Researcher: The target is the Chb operon repressor from Lachnospiraceae, possibly just one domain of it: MKRIKHVREHLVQDMEHRTNLKELALEHNLSLTQLKDGFRQIYGESPYAYLRSYKMHRAAQLLRQSDKKISEIALEMGYQNPSKFSEAFHAVIGCRPSAYRKEKK

The starting binder is a nanobody, numbered sequentially along its chain rather than by an antibody scheme: EVQLVESGGGLVQPGGSLRLSCAASGGTYPVNQMGWFRQAPGKEREFVAAILFFDGRTAYADSVKGRFTISADNSKNTAYLQMNSLKPEDTAVYYCAKNSGGSYDDWGQGTLVTVSS

In silico complex, binder last:
Amino acid sequence: MKRIKHVREHLVQDMEHRTNLKELALEHNLSLTQLKDGFRQIYGESPYAYLRSYKMHRAAQLLRQSDKKISEIALEMGYQNPSKFSEAFHAVIGCRPSAYRKEKK
Amino acid sequence: EVQLVESGGGLVQPGGSLRLSCAASGGTYPVNQMGWFRQAPGKEREFVAAILFFDGRTAYADSVKGRFTISADNSKNTAYLQMNSLKPEDTAVYYCAKNSGGSYDDWGQGTLVTVSS
């Protein structure tokens, strides 16, 4: 669906994805159910799960391409608690952020 | 239920190459993410690589970066692992896994890769 692809673009562009899906659905003339069902049919995951995986892969890129502290990257991904960021990263990627960077730090 | 089948393992000399495949079947929805893991005898399973099917983003363990390339074919729900410049340290059973909802919940049975002179 064309509208679901636009929802995806908004979802991954907005760094503050604390915005609830109901508001995002309304912006695109979708019910919440239509958004969730359409997103899963096209992208295989719920919108929040999709965004979580997207963010962790963005974080993986930053870990290798910058010297930013893990705590700074966590904040950029919307995680106030670095431990929760590390748990999410491990669950999505398969190793911890420090191991991914392969740094003594 | 989703079934994952790995293929492409085998015996290869150091410096050689192998290409692993992992095909997902039986699922209701498209695959968004798969990863490869490996386990050598007496060691814990370790992360190798992961890919987002729809974004094309990849992640690699440092030990394989530059030598291994993960890719995906969305139309076949299949991930591939091209392994080049193989070393004896790469000897392991390689497992693919499907990530669902931010967790690796579905796993293949594994394919053995042996790198030996």

Where does it sit?

Modeller: On a mostly helical surface. CDR1 lies along the target's Arg40 to Glu45, CDR2 meets its Arg8 and the helix carrying Tyr50, Tyr54 and His57, and CDR3 and the framework cover its Ala91 to Cys95 and Tyr100. Every structure and outcome here comes from computer prediction, with nothing measured in the lab. Each mutant is built from the incumbent, the best design so far, and compared with it.

Researcher: What does the binder's Tyr29→Ile do, in CDR1?

Modeller: It ranks far lower. Tyr29 rests against the target's Arg40, Gln41 and Gly44, and with isoleucine the model finds no convincing placement for the nanobody. A broad ring probably covers that stretch better than a short, branched side chain.

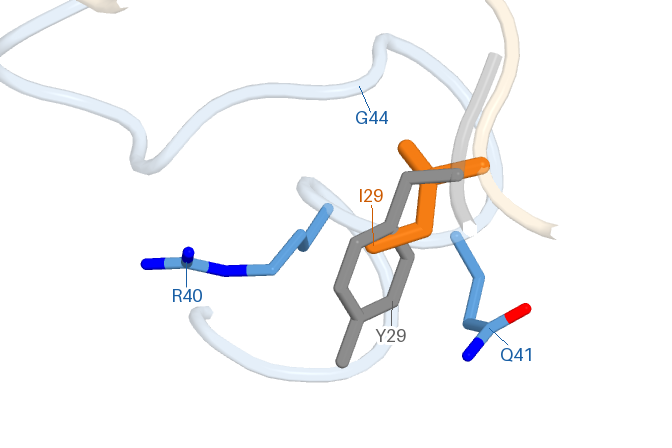
Tyr29→Ile laid onto the earlier pose near Arg40, Gln41 and Gly44, with the old side chain gray, the new one orange and target residues blue. Dashes in these pictures mark polar contacts in a single prediction; a bond that most other predictions lack is treated as absent in the text.

Researcher: And Phe54→Ile in CDR2, together with Ser103→Lys in CDR3?

Modeller: The modelled interaction gets stronger, and this mutant becomes the incumbent. Isoleucine keeps phenylalanine's contact with the target's Tyr43, while lysine, like serine, only grazes its Ala91. The binder's Gln33 gains a hydrogen bond to target His57. Neither change can be credited individually.

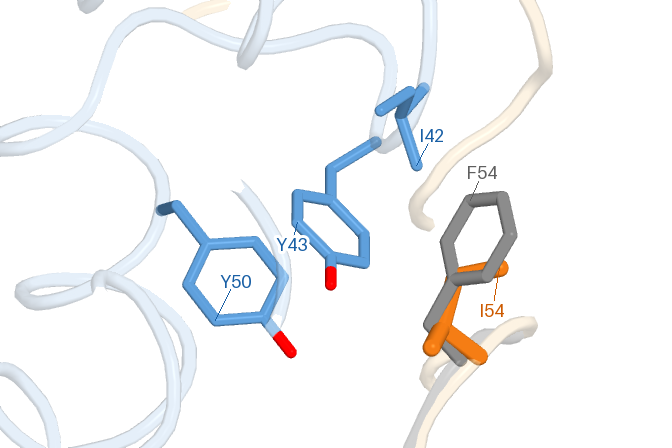
Phe54→Ile beside the target's Ile42, Tyr43 and Tyr50.

Researcher: What about Asn32→Leu in CDR1?

Modeller: It ranks higher and is carried forward. Both side chains lie against the target's Glu45 and Tyr50, but nonpolar leucine plausibly suits the tyrosine ring better. The binder's Asp55 shifts its packing from target Tyr54 to Tyr50, while its Leu52 loses touch with Ser53 and its Gly101 gives up a backbone hydrogen bond to Glu45.

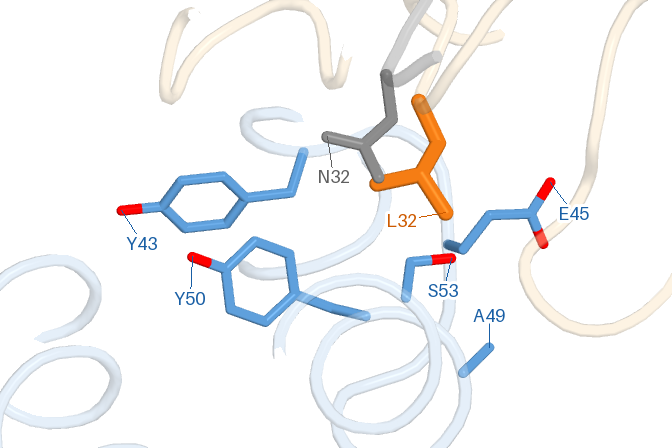
Asn32→Leu among the target's Tyr43, Glu45, Ala49, Tyr50 and Ser53.

Researcher: How do Lys103→Glu and Tyr104→His fare together in CDR3?

Modeller: They are computed to be strongly unfavorable. Lys103 hardly meets the target, but Tyr104 sits against its Val92 and Ile93 and hydrogen-bonds to their backbone. The mutant has no reliable pose. Histidine's shorter reach is a plausible cause, though the charge reversal may contribute.

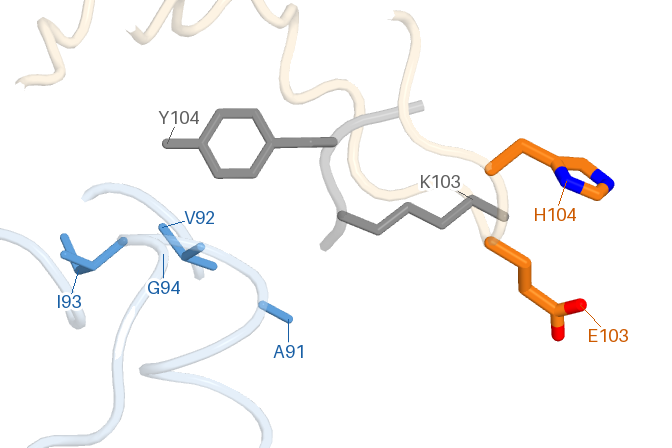
Lys103→Glu and Tyr104→His laid onto the earlier pose near target Ala91 to Gly94.

Researcher: Thr58→Ser with Ala59→Val, in CDR2?

Modeller: The modelled interaction gets much weaker. Serine loses threonine's faint touch on the target's His57. Valine keeps alanine's contacts with target Ile93 and Tyr100 and adds His57, but the binder's Asp55 loses its salt bridge to Arg8 and hydrogen bond to Tyr50. Extra bulk may displace the loop, although the two changes cannot be separated.

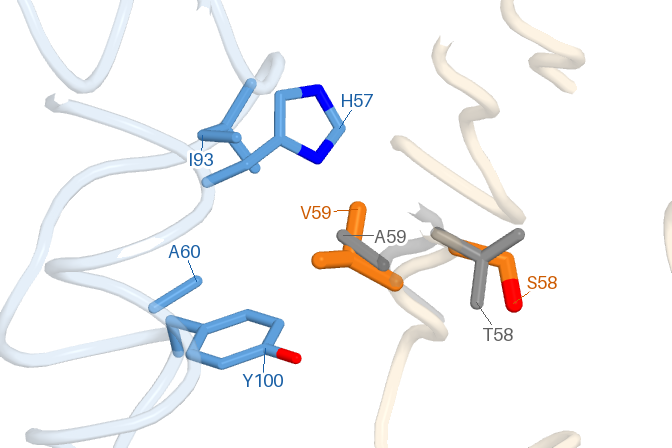
Thr58→Ser and Ala59→Val near the target's His57, Ile93 and Tyr100.

Researcher: What happens with the binder's Asp55→Gly?

Modeller: That is expected to hurt badly. Glycine has no side chain to pair with the target's Arg8 or hydrogen-bond to its Tyr50, and no dependable complex emerges. The aspartate looks like an anchor for CDR2.

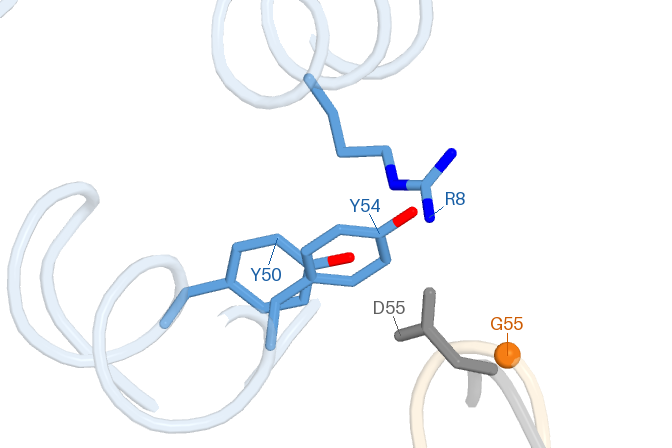
Asp55→Gly laid onto the earlier pose beside target Arg8, Tyr50 and Tyr54.

Researcher: Take Tyr29→Asp in CDR1 with Tyr104→Val in CDR3.

Modeller: The mutant ranks far lower. Its placement becomes uncertain once both rings are gone, one from the target's Arg40 and Gln41, the other from its Val92 and Ile93. Any attraction between aspartate and Arg40 is apparently not enough, but either change could be responsible.

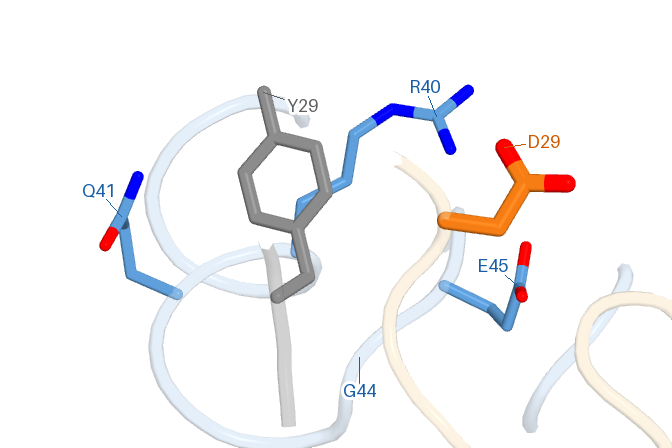
Tyr29→Asp laid onto the earlier pose near target Arg40, Gln41, Gly44 and Glu45.

Researcher: And the binder's Ala59→Tyr alone?

Modeller: It is strongly unfavorable in the calculation. Alanine's methyl group tucks against the target's Ile93 and Tyr100, where there is probably no room for a ring. The model cannot settle on a pose.

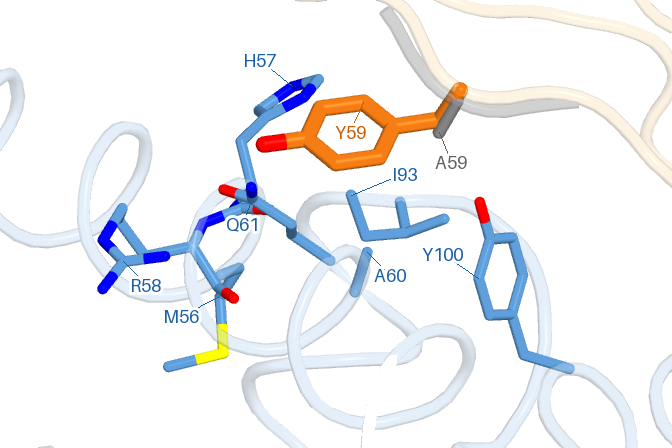
Ala59→Tyr laid onto the earlier pose among target His57, Gln61, Ile93 and Tyr100.

Researcher: What does Arg57→Lys do in CDR2?

Modeller: The ranking is essentially unchanged, so the incumbent keeps arginine. Lysine still lies along the target's Tyr54 and His57. It loses arginine's hydrogen bonds to Tyr54 and Gln61, but also its close approach to the positively charged Arg58. Those effects may cancel.

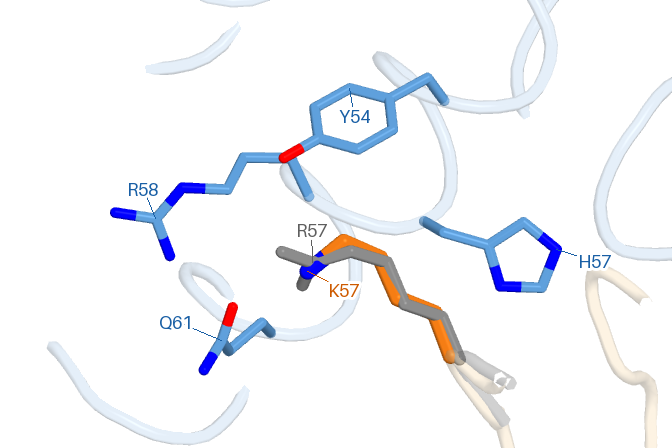
Arg57→Lys beside the target's Tyr54, His57, Arg58 and Gln61.

Researcher: How about Leu32→Ile in CDR1?

Modeller: The modelled interaction weakens sharply. Isoleucine still touches the target's Glu45 and Tyr50, and the binder's Gly101 regains its bond to Glu45, while Asp55 stops resting against Tyr50. These small shifts hardly explain the drop. Branching next to the backbone may fit poorly here.

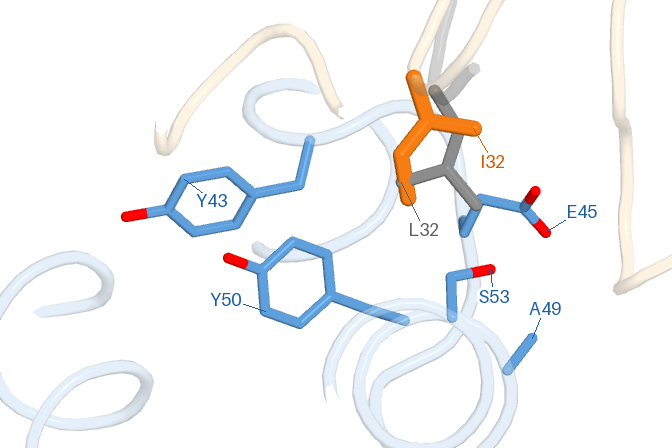
Leu32→Ile near the target's Glu45, Tyr50 and Ser53.

Researcher: Gln33→Asn in CDR1, plus Arg57→Val in CDR2?

Modeller: Together they are expected to hurt a great deal. Gln33 hydrogen-bonds to the target's His57 and Val92 backbone, whereas the shorter asparagine only brushes them. Valine touches target His57 and Gln61 and bonds to His57 through its backbone, but gives up Tyr54. Lost reach at either position could account for it.

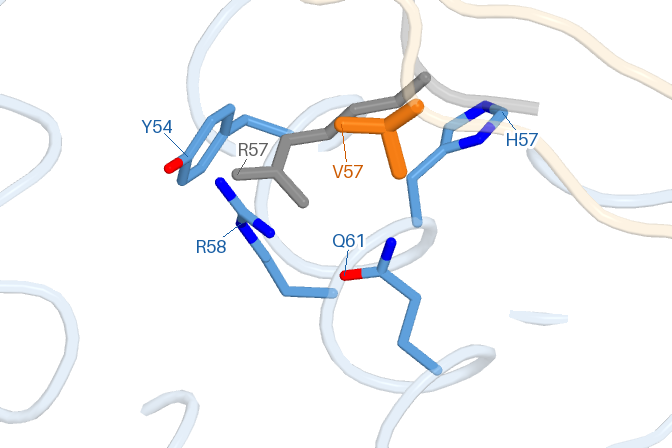
Arg57→Val beside the target's Tyr54, His57, Arg58 and Gln61.

Researcher: What about Ala59→Asn in CDR2?

Modeller: It ranks far lower. Asparagine brings a larger, polar group to alanine's place against the target's Ile93 and Tyr100, and no trustworthy pose results. Along with the valine and tyrosine mutants, this suggests a tight space.

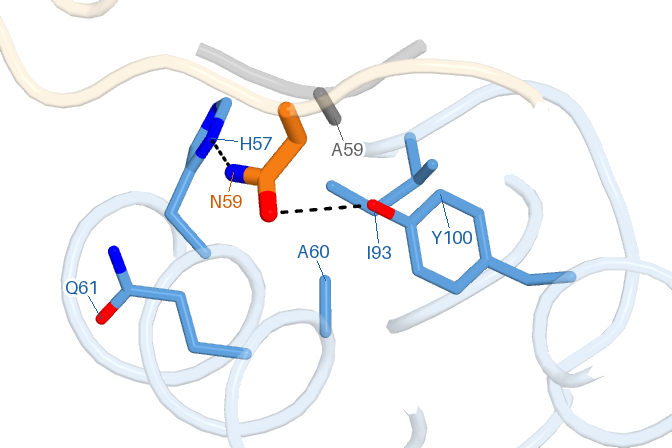
Ala59→Asn near the target's His57, Ile93 and Tyr100.

Researcher: And Gly102→Trp with Tyr104→Asp, both in CDR3?

Modeller: The pair is computed to be highly unfavorable. Gly102 only skims the target's Arg52, Ala91 and Val92, yet tryptophan could crowd that spot. Aspartate puts a charge where tyrosine covered nonpolar Val92 and Ile93. The binder has no clear placement, and the blame cannot be divided.

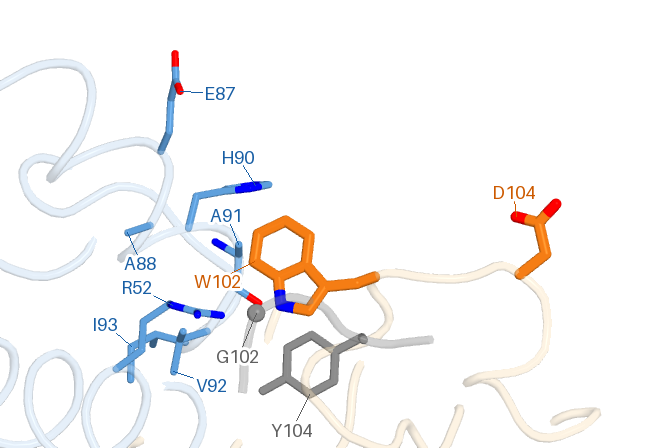
Gly102→Trp and Tyr104→Asp laid onto the earlier pose near target Arg52, Ala91, Val92 and Ile93.

Researcher: What does Leu32→Phe do in CDR1?

Modeller: It makes the modelled interaction much weaker. The ring keeps the target's Glu45 and Tyr50 and reaches Ser53, but the binder's Pro30 leaves Gly44 and its Asp55 loses the links to Arg8 and Tyr50. The bulk seems to push neighboring contacts apart.

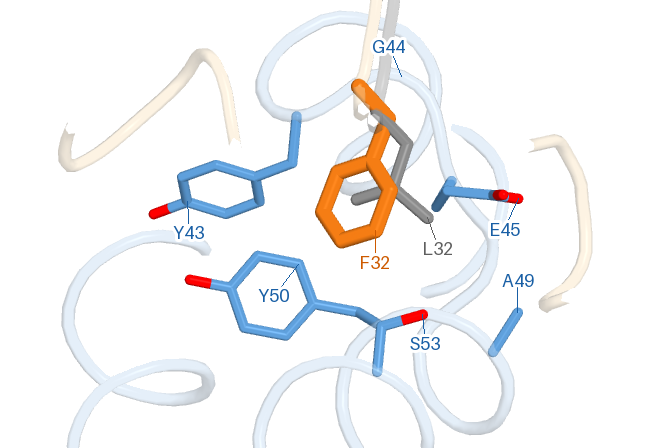
Leu32→Phe among the target's Gly44, Glu45, Tyr50 and Ser53.

Researcher: And Leu32→Gly?

Modeller: It ranks lower, though less drastically than isoleucine or phenylalanine. Glycine abandons the target's Glu45 and Tyr50 and just grazes Tyr43 and Gly44. The binder's Pro30 also slips from Gly44, and its Leu52 from His57. An empty space here apparently costs less than an ill-fitting side chain.

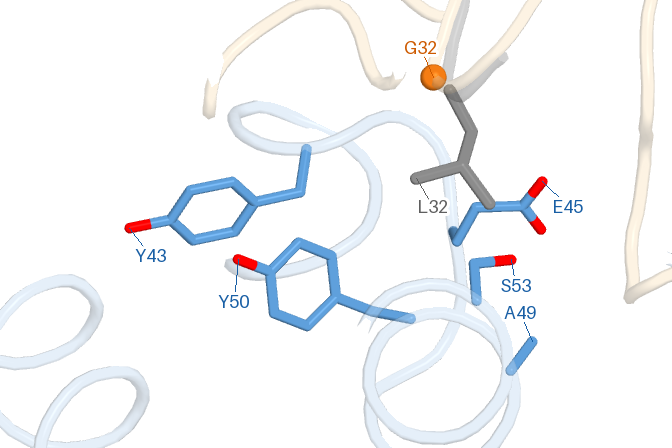
Leu32→Gly near the target's Tyr43, Glu45 and Tyr50.

Researcher: How does Gly101→Phe fare in CDR3?

Modeller: It is expected to hurt severely. Glycine lightly touches the target's Ala49, Arg52, Ser53 and Val92, and with phenylalanine the predicted arrangement becomes unreliable. The loop may pass too close to the helix for a ring, or need glycine's flexibility.

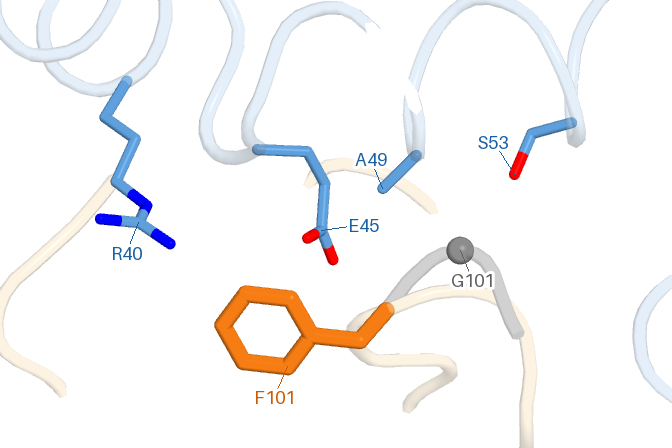
Gly101→Phe near the target's Arg40, Glu45, Ala49 and Ser53.

Researcher: Asp55→Leu in CDR2?

Modeller: This mutant ranks far below the incumbent. Leucine is roughly aspartate's shape but can neither pair with the target's Arg8 nor hydrogen-bond to its Tyr50. As with glycine, no credible pose remains, suggesting that filling the space cannot replace the carboxylate.

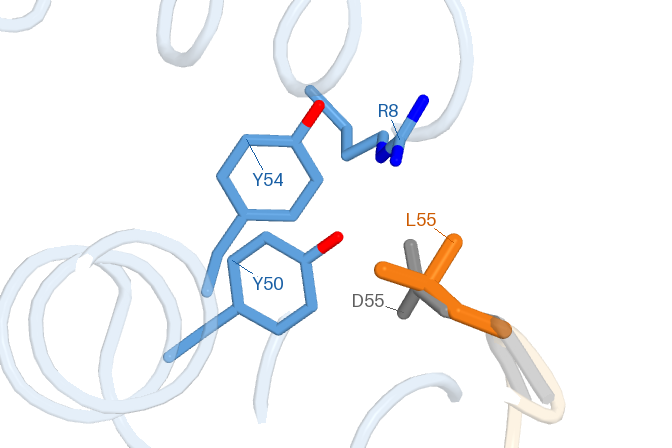
Asp55→Leu laid onto the earlier pose beside target Arg8, Tyr50 and Tyr54.

Researcher: What about Pro30→Ile in CDR1?

Modeller: The modelled interaction is far weaker. Proline sits against the target's Gln41 and Gly44, while isoleucine makes only glancing contact with Ile42 to Gly44. The binder's Tyr29 also loses target Arg40, so proline's rigidity may hold that neighbor in place.

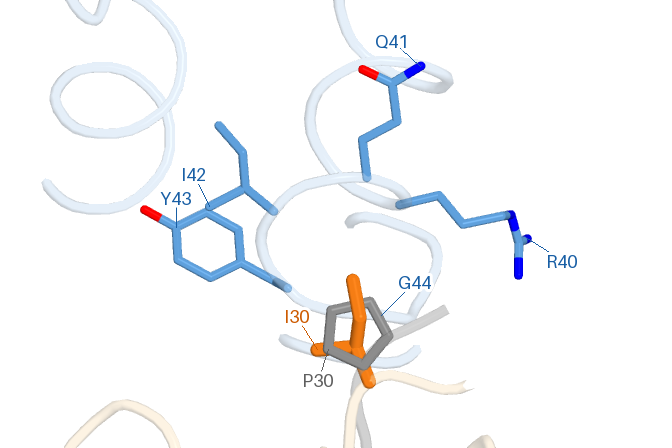
Pro30→Ile along the target's Arg40 to Gly44.

Researcher: And Leu52→Phe with Arg57→Tyr, in CDR2?

Modeller: The computed effect is strongly unfavorable. Leu52 and Arg57 both lie against the target's Tyr54 and His57, and with rings in their place the model gives no secure pose. Crowding is plausible, but neither change is isolated.

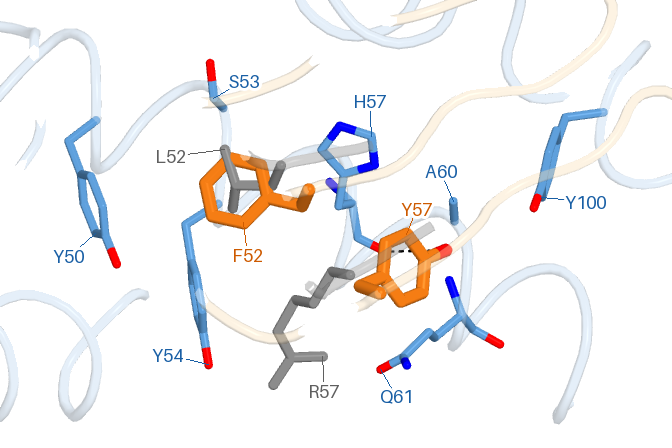
Leu52→Phe and Arg57→Tyr near the target's Tyr50, Tyr54, His57 and Gln61.

Researcher: Which design comes out best overall?

Modeller: The one carrying Asn32→Leu, Phe54→Ile and Ser103→Lys. It ranks far above the start, with a confidently predicted interface.

Its sequence is: EVQLVESGGGLVQPGGSLRLSCAASGGTYPVLQMGWFRQAPGKEREFVAAILFIDGRTAYADSVKGRFTISADNSKNTAYLQMNSLKPEDTAVYYCAKNSGGKYDDWGQGTLVTVSS

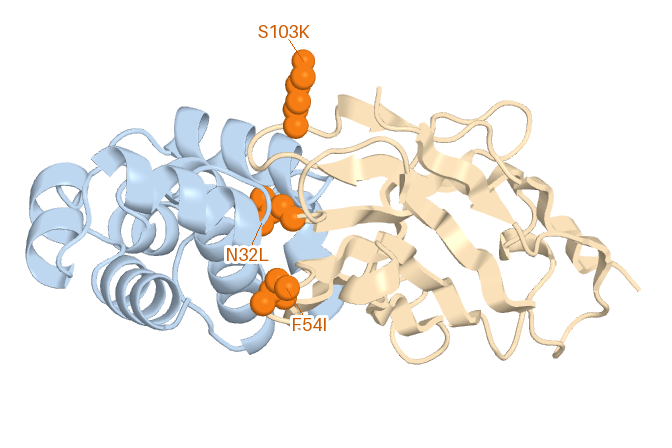
The final complex, with the target pale blue, the binder pale orange and the side chains that differ from the start as orange spheres.

Researcher: So what does this target want from a binder?

Modeller: The predictions favor close fit around a few polar anchors. In CDR1, they favor Tyr29 and rigid Pro30 over the target's Arg40 to Gly44, and leucine at 32 against its Glu45 and Tyr50. In CDR2, they favor Asp55 facing target Arg8 and Tyr50, and a long side chain at 57, either arginine or lysine, along Tyr54 and His57. Binder positions 59 and 101 do best kept small.

The binder's Gln33, Leu52 and Tyr104 look worth keeping, the last for the target's Val92 and Ile93, though they only change in pairs, as do Ile54 and Lys103. Framework Phe37 and Phe47 around target Gly94, Lys98's salt bridge to Glu45 and Asn99's bonds to the Ala91 and Val92 backbone also support the modelled interface, but are untested.

The predictions argue against removing the charge at 55, enlarging 59 or 101, or treating hydrophobic residues as interchangeable at 32. An added contact is a poor bargain when the binder's Asp55 loses its hold on target Arg8 and Tyr50.